User: The target is disease resistance protein RGA5-like isoform X1 from Diospyros lotus.

Target sequence: MIRAGQDKKQRIVIKLTMKSPKDRSKAMTIATKAAVSGNVSVKFEGEEKDKLVVIGNRVDHTALMKLLRKKVDRHASLEEVKEVEDIPA

Starting minibinder: SEADDEQVVKLLLKAIIKEFKKSAQVAKNLMGFAVQYIMDQPSATVRKKFLALAEKTVKKTGSPELYRFFVEAVTRELNQ

A model of the two together, with the target as the first chain:
Amino acid sequence: MIRAGQDKKQRIVIKLTMKSPKDRSKAMTIATKAAVSGNVSVKFEGEEKDKLVVIGNRVDHTALMKLLRKKVDRHASLEEVKEVEDIPA
Amino acid sequence: SEADDEQVVKLLLKAIIKEFKKSAQVAKNLMGFAVQYIMDQPSATVRKKFLALAEKTVKKTGSPELYRFFVEAVTRELNQ
Repeated sequence: MIRAGQDKKQRIVIKLTMKSPKDRSKAMTIATKAAVSGNVSVKFEGEEKDKLVVIGNRVDHTALMKLLRKKVDRHASLEEVKEVEDIPA
Repeated sequence: SEADDEQVVKLLLKAIIKEFKKSAQVAKNLMGFAVQYIMDQPSATVRKKFLALAEKTVKKTGSPELYRFFVEAVTRELNQ
């Protein structure tokens, strides 16, 4: 209910299966565009590098999940959304 | 595998060049992610190979701005 234009960074963790180089590059590109108006940090994490971590301003995680499920992995799951104060380098 | 990771790097570089035509900021962010991916490779030989591939690809564009994005991303990774 509020808050157009939040200034705080969000940390979003998404689990998805990326079995081809094409799927990986699509996921990376989609995630990078999710916070296009500011700095965004994207990284793969987890033992199988199956977790996509996005840190950025004004990330619409609902729209991001919709696009990842459509283009990369329809079973992608949102594991974490929280506010953070610093930007990983 | 190294072959799969090399293909990821090639696809990311193609995407960077494509996105640069639309938004310098998106291209900059994606370059940072691509260089991080390269520097996360466990073998120094593989890291050098993929960095050389990326540098050659970026230089071929003739864009000083894309080359600056590459150099800044590499410098940032080396300082970690």

Expert: All structures and outcomes here are computed predictions, not experimental measurements.

User: Binder L11, in helix 1, packs against target P21, K22 and S25. How would affinity compare with L11I?

Expert: Predicted affinity is lower than the starting design's. I11 reaches the same residues and binder V8 gains a backbone hydrogen bond to target S25, but binder V26 loses target K33. Isoleucine branches close to the backbone, which may suit this helical position less well.

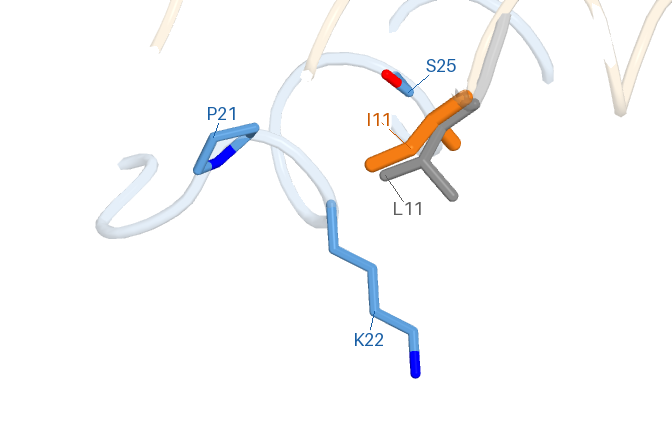
L11I beside target P21, K22 and S25, with the old side chain gray, the new one orange and target residues blue. Each close-up shows one of several predicted models, with close polar atoms joined by dashes; the text goes by what most predictions agree on, which may be fewer bonds.

User: Binder Q25, in helix 2, grazes target V36 and G38. Does Q25R make the binder stick better?

Expert: No, predicted binding stays roughly where it was, so Q25 remains. Arginine rests against target G38, but that loop glycine offers no charged partner, which probably limits any benefit.

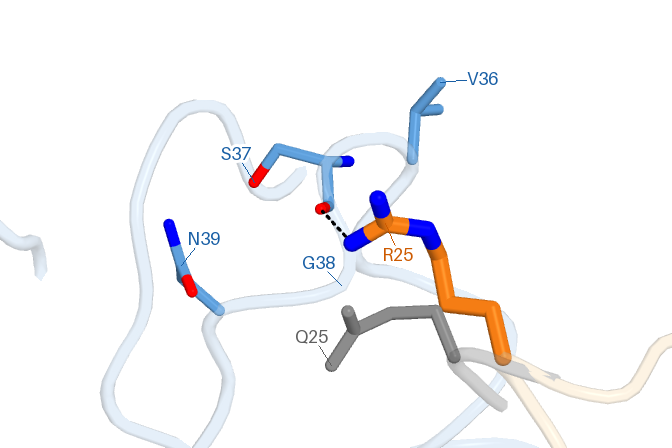
Q25R with target V36, S37, G38 and N39.

User: Binder V8, in helix 1, lies against target P21 and R24. Does V8P weaken or strengthen the grip?

Expert: It weakens the predicted grip. The binder shifts, placing P8 against target S25 and M28. Despite new contacts farther along, binder D4, Q7 and L11 all leave target P21. Proline lacks the backbone hydrogen that helices use for hydrogen bonding, so it may distort this end.

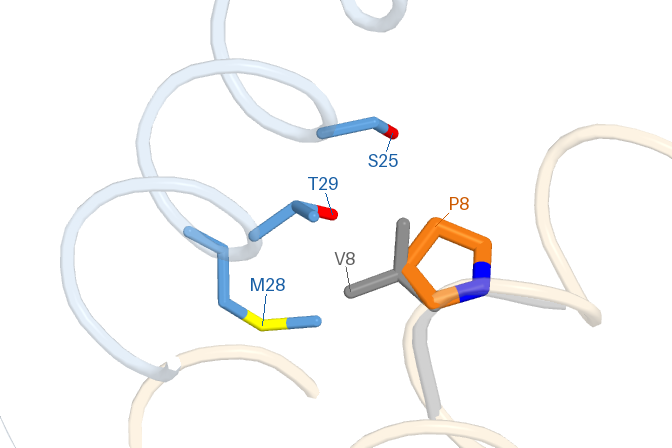
V8P with target S25, M28 and T29, the old binder overlaid on the new pose.

User: Binder D40, in helix 2, only brushes target K43. What does D40Q do to complex formation?

Expert: Complex formation is predicted to be essentially unaffected. Q40 skims target K43 and F44, while binder V26 loses target K33. The acid seems to contribute little in this design, and the mutation is not kept.

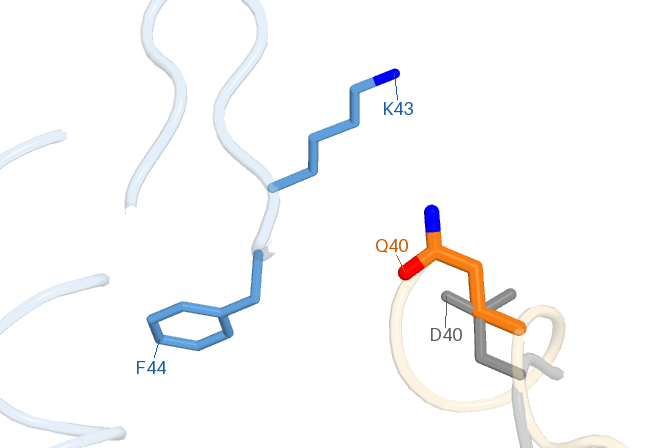
D40Q with target K43 and F44.

User: In helix 2, binder V26 contacts target K33, and binder F33 contacts target V42. How would affinity compare with V26A and F33M together?

Expert: Predicted affinity is comparable, so the starting design stays. A26 just grazes target T32, while the flexible M33 reaches target M28, T32 and V42. A loss may offset a gain, or both mutations may matter little.

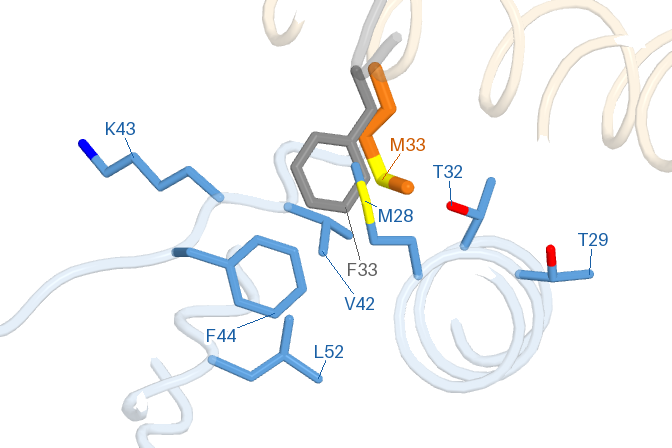
F33M with target M28, T29, T32, V42, K43, F44 and L52.

User: Binder L30, in helix 2, sits against target T29 and T32. Does L30H improve binding?

Expert: No, it makes predicted binding far worse. H30 still meets both threonines, though binder L12 loses target S25. A rigid, polar ring probably fits against their methyl groups less well than leucine does.

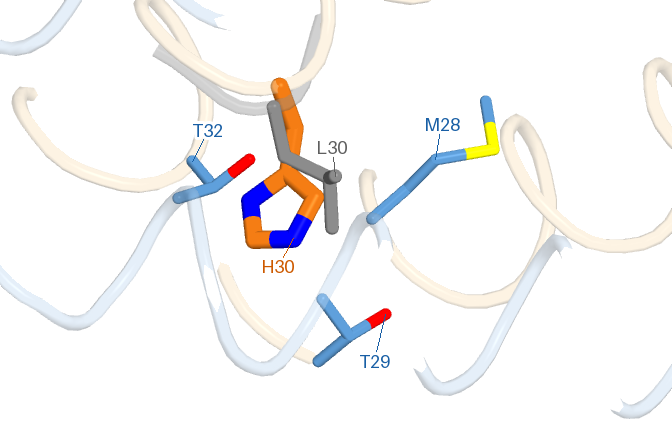
L30H with target M28, T29 and T32.

User: Binder D4 and Q7, in helix 1, touch target P21, while binder I16 and K28 have no steady target contact. Do D4E, Q7K, I16V and K28A together weaken or strengthen the grip?

Expert: They strengthen the predicted grip, making this the best design so far. K7 stays against target P21, E4 only brushes it, and V16 and A28 remain off the interface. Binder Q25 now packs against target G38, and binder Q36 against target K43. Alanine favors helices and might steady helix 2, but no single mutation can be credited.

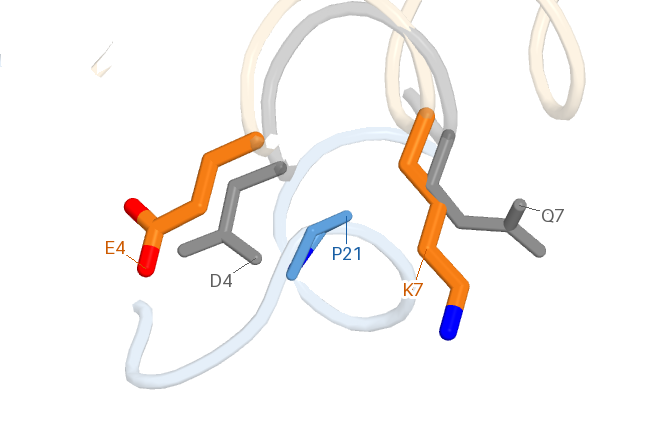
Q7K and D4E beside target P21.

User: Binder K7 touches target P21, and L12 target S25 and M28. Binder E19 forms a salt bridge with target K33, and binder F33 meets target M28 and V42. What do K7L, L12F, E19F and F33M do to complex formation?

Expert: Complex formation is predicted to be strongly disfavored relative to the best design so far. The variant has no reliable placement, so its contacts are unknown. Removing the salt bridge or crowding position 12 could be responsible, but the effects cannot be separated.

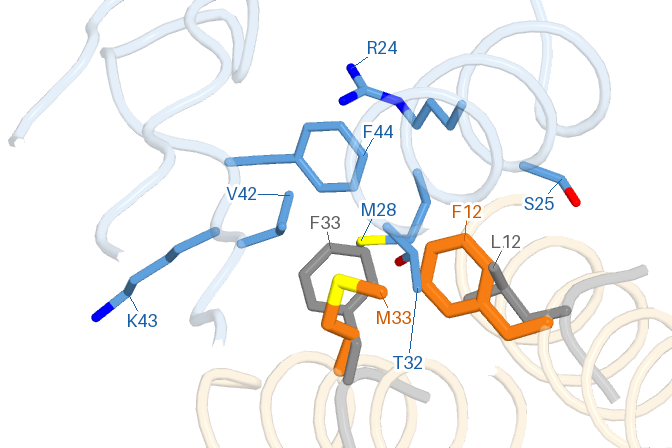
F33M and L12F with target R24, S25, M28, T32, V42, K43 and F44.

User: Binder L12, in helix 1, covers target S25 and M28. How would affinity compare with L12N alone?

Expert: Predicted affinity is much lower. N12 hydrogen-bonds to target S25 but leaves M28, and binder Q36 loses target K43. The new bond apparently cannot replace leucine's hydrophobic packing against methionine.

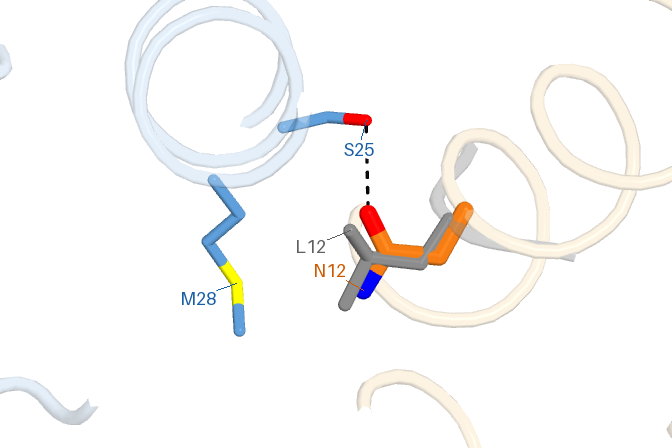
L12N with target S25 and M28.

User: Binder L11 still spans target P21, K22 and S25. Does L11A make the binder stick better?

Expert: No, predicted binding is about level, and L11 stays. Alanine touches only target P21, while binder E19 and Q25 lose their packing against target K33 and G38, respectively. Since shortening is tolerated, isoleucine's earlier penalty more likely reflects its shape than any need for leucine's contacts.

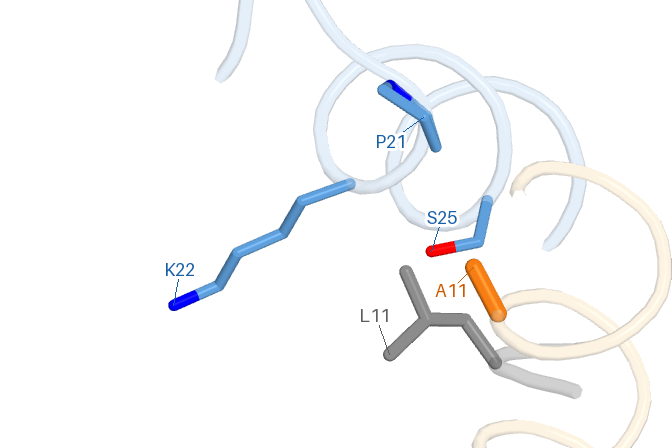
L11A with target P21, K22 and S25.

User: Binder L30 now rests on target M28, T29 and T32, and binder F33 on target M28 and V42. Do L30P and F33W weaken or strengthen the grip?

Expert: They greatly weaken the predicted grip, and no dependable pose emerges. Proline could disrupt helix 2 at the heart of the interface, and tryptophan could be too bulky. Either or both may be at fault.

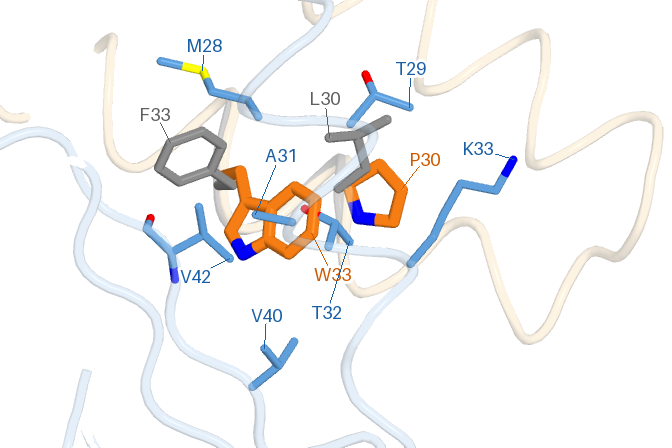
F33W and L30P with target M28, T29, A31, T32, K33, V40 and V42, the variant overlaid on the earlier design's pose.

User: Binder Q36, in helix 2, hydrogen-bonds to the backbone of target V42 and leans on K43. Binder P42, in a loop, has no steady target contact. What do Q36N and P42D do to complex formation?

Expert: Complex formation is predicted to be favored, and both mutations join the best design so far. The shorter N36 hydrogen-bonds to target K43, and binder D40 now forms a salt bridge with that lysine. D42 makes no steady contact. Better polar pairing with K43 may help, though neither mutation is tested alone.

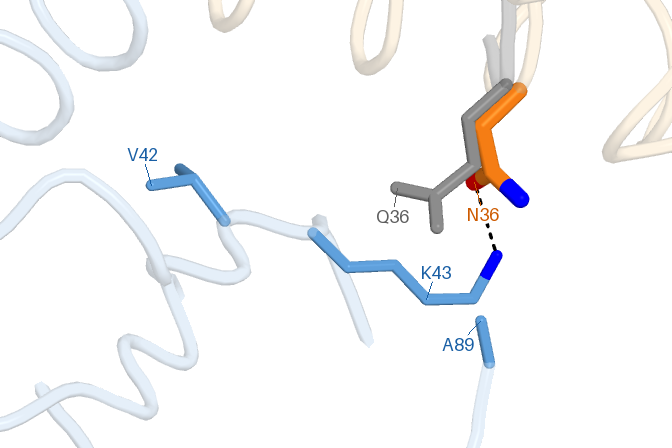
Q36N with target V42, K43 and A89.

User: Binder F33 now contacts target M28, T32, V40, S41 and V42, and binder D40 pairs with target K43. How would affinity compare with F33W and D40S?

Expert: Predicted affinity is much lower. W33 leaves target T32, reaches K43 and hydrogen-bonds to the V40 backbone. S40 makes no steady contact, so the salt bridge goes, as does binder N36's hydrogen bond to target K43. The larger ring may disturb its neighbors, but its effect cannot be separated from the loss of the acid.

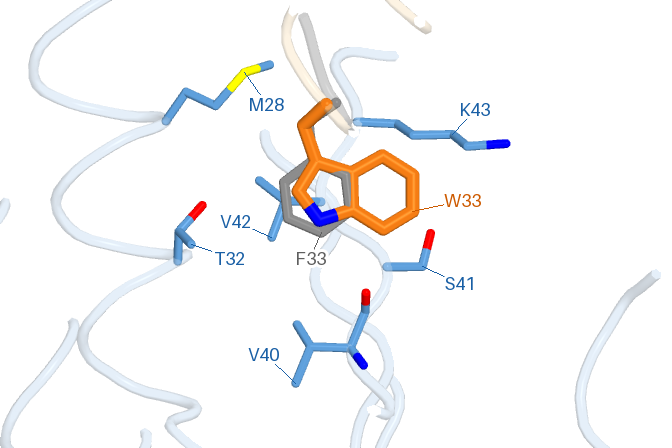
F33W with target M28, T32, V40, S41, V42 and K43.

User: Binder E19, in helix 1, packs against target T29 and K33 and forms a salt bridge with the latter. Binder V26 skims target T32 and K33. Do E19H and V26Q improve binding?

Expert: No, predicted binding is far worse, with no trustworthy pose. Histidine cannot supply the negative charge that pairs with target K33. That is a plausible cause, although V26Q may contribute.

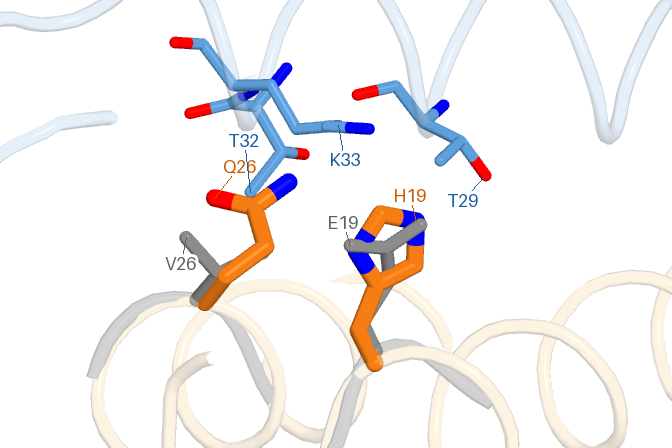
E19H and V26Q with target T29, T32 and K33, the variant superimposed on the earlier design's pose.

User: Binder L12 covers target S25 and M28, and binder L30 covers target M28, T29 and T32. Binder K22 sits near the like-charged target K33, while binder V26 grazes target T32 and K33. Do L12F, K22V, V26T and L30V weaken or strengthen the grip?

Expert: They sharply weaken the predicted grip, leaving the binder's position uncertain. Any relief from charge repulsion is perhaps outweighed by reshaping both leucines that meet target M28. Valine and threonine also favor helices only weakly, and no one mutation can be blamed.

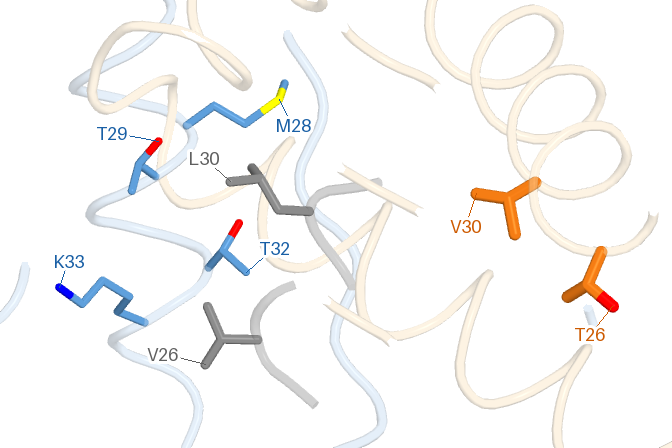
L30V and V26T with target M28, T29, T32 and K33, the variant overlaid on the earlier design's pose.

User: Binder N29, in helix 2, hydrogen-bonds to the backbone of target G38 and touches V40. What does N29P do to complex formation?

Expert: Complex formation is predicted to be about unchanged, so N29 stays. Proline gives up the hydrogen bond and packs against target T32, while binder Q25 gains target V36 and binder V26 gains target K33. This packing may compensate, though the contacts do not explain why the helix tolerates proline.

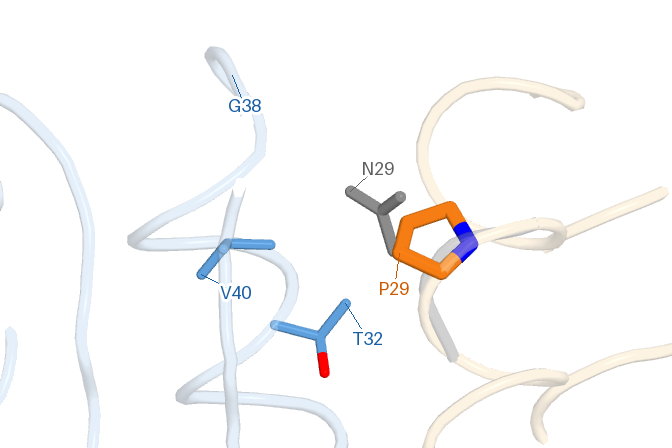
N29P with target T32, G38 and V40.

User: Binder V8 meets target P21 and R24, and binder Y37, in helix 2, packs against target F44. How would affinity compare with V8F and Y37H?

Expert: Predicted affinity is lower. F8 keeps valine's partners and adds target S25, M28 and F44, and binder V26 gains target K33, but H37 has no steady contact. Losing tyrosine's aromatic packing or crowding position 8 could each explain the decline.

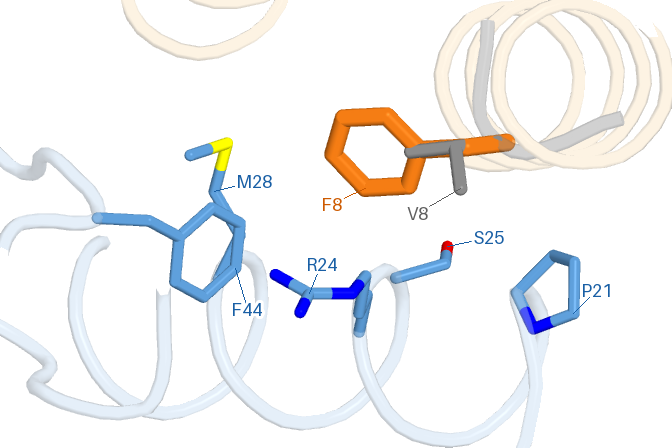
V8F with target P21, R24, S25, M28 and F44.

User: Binder F33 lies between target M28 and T32 on one side and V40, S41 and V42 on the other. Does F33N make the binder stick better?

Expert: Yes, predicted binding improves, making this the best design so far. N33 still packs against target M28, S41 and V42, and hydrogen-bonds to T32 and the backbones of V40 and V42. Its amide can both donate and accept hydrogen bonds, probably satisfying an exposed strand edge that phenylalanine only covers. Binder V26 gains target K33. The improvement comes even though binder D40 loses its salt bridge to target K43 and binder N36 trades its hydrogen bond there for packing.

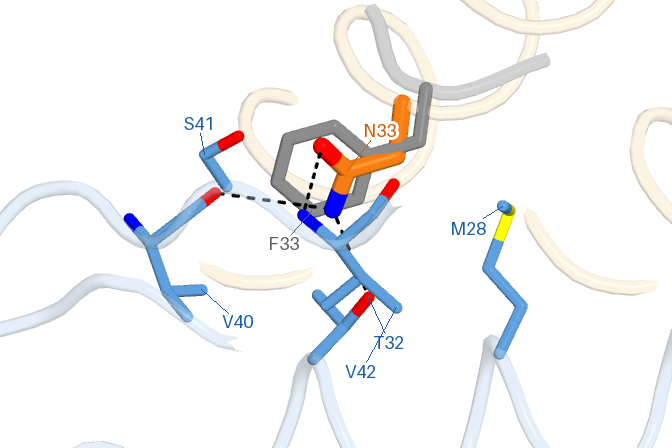
F33N with target M28, T32, V40, S41 and V42.

User: Which design is best overall, and what does this target want from a binder?

Expert: The best carries D4E, Q7K, I16V, K28A, F33N, Q36N and P42D. Its modelled interface is confident, and its predicted binding is far better than the starting design's.

Final sequence: SEAEDEKVVKLLLKAVIKEFKKSAQVAANLMGNAVNYIMDQDSATVRKKFLALAEKTVKKTGSPELYRFFVEAVTRELNQ

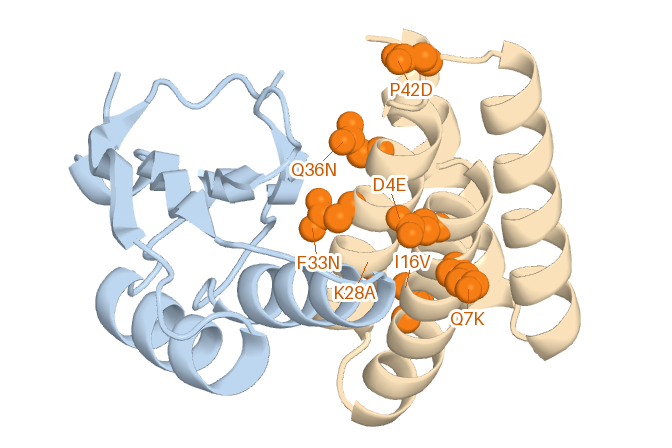
The final complex, with the target pale blue, the binder pale orange and side chains that differ from the start as orange spheres.

The predictions favor leucines at binder positions 12 and 30, covering target S25, M28, T29 and T32. Beside them, they favor a small amide at binder position 33 that hydrogen-bonds to target T32 and the V40 and V42 backbones.

With less certainty, because these positions change only in combinations, they favor an acid at binder 19 facing target K33, tyrosine at 37 against target F44, and asparagine at 36 beside target K43. Valine at binder 8 appears to suit target P21 and R24, while binder 25, 29 and 40 tolerate the substitutions tried singly.

The predictions argue against polar replacements at binder 12 or 30, proline at 8, and isoleucine at 11, where alanine is tolerated. Phenylalanine at 8 or 12 and tryptophan at 33 also warrant caution, since every combination containing them is predicted to bind worse.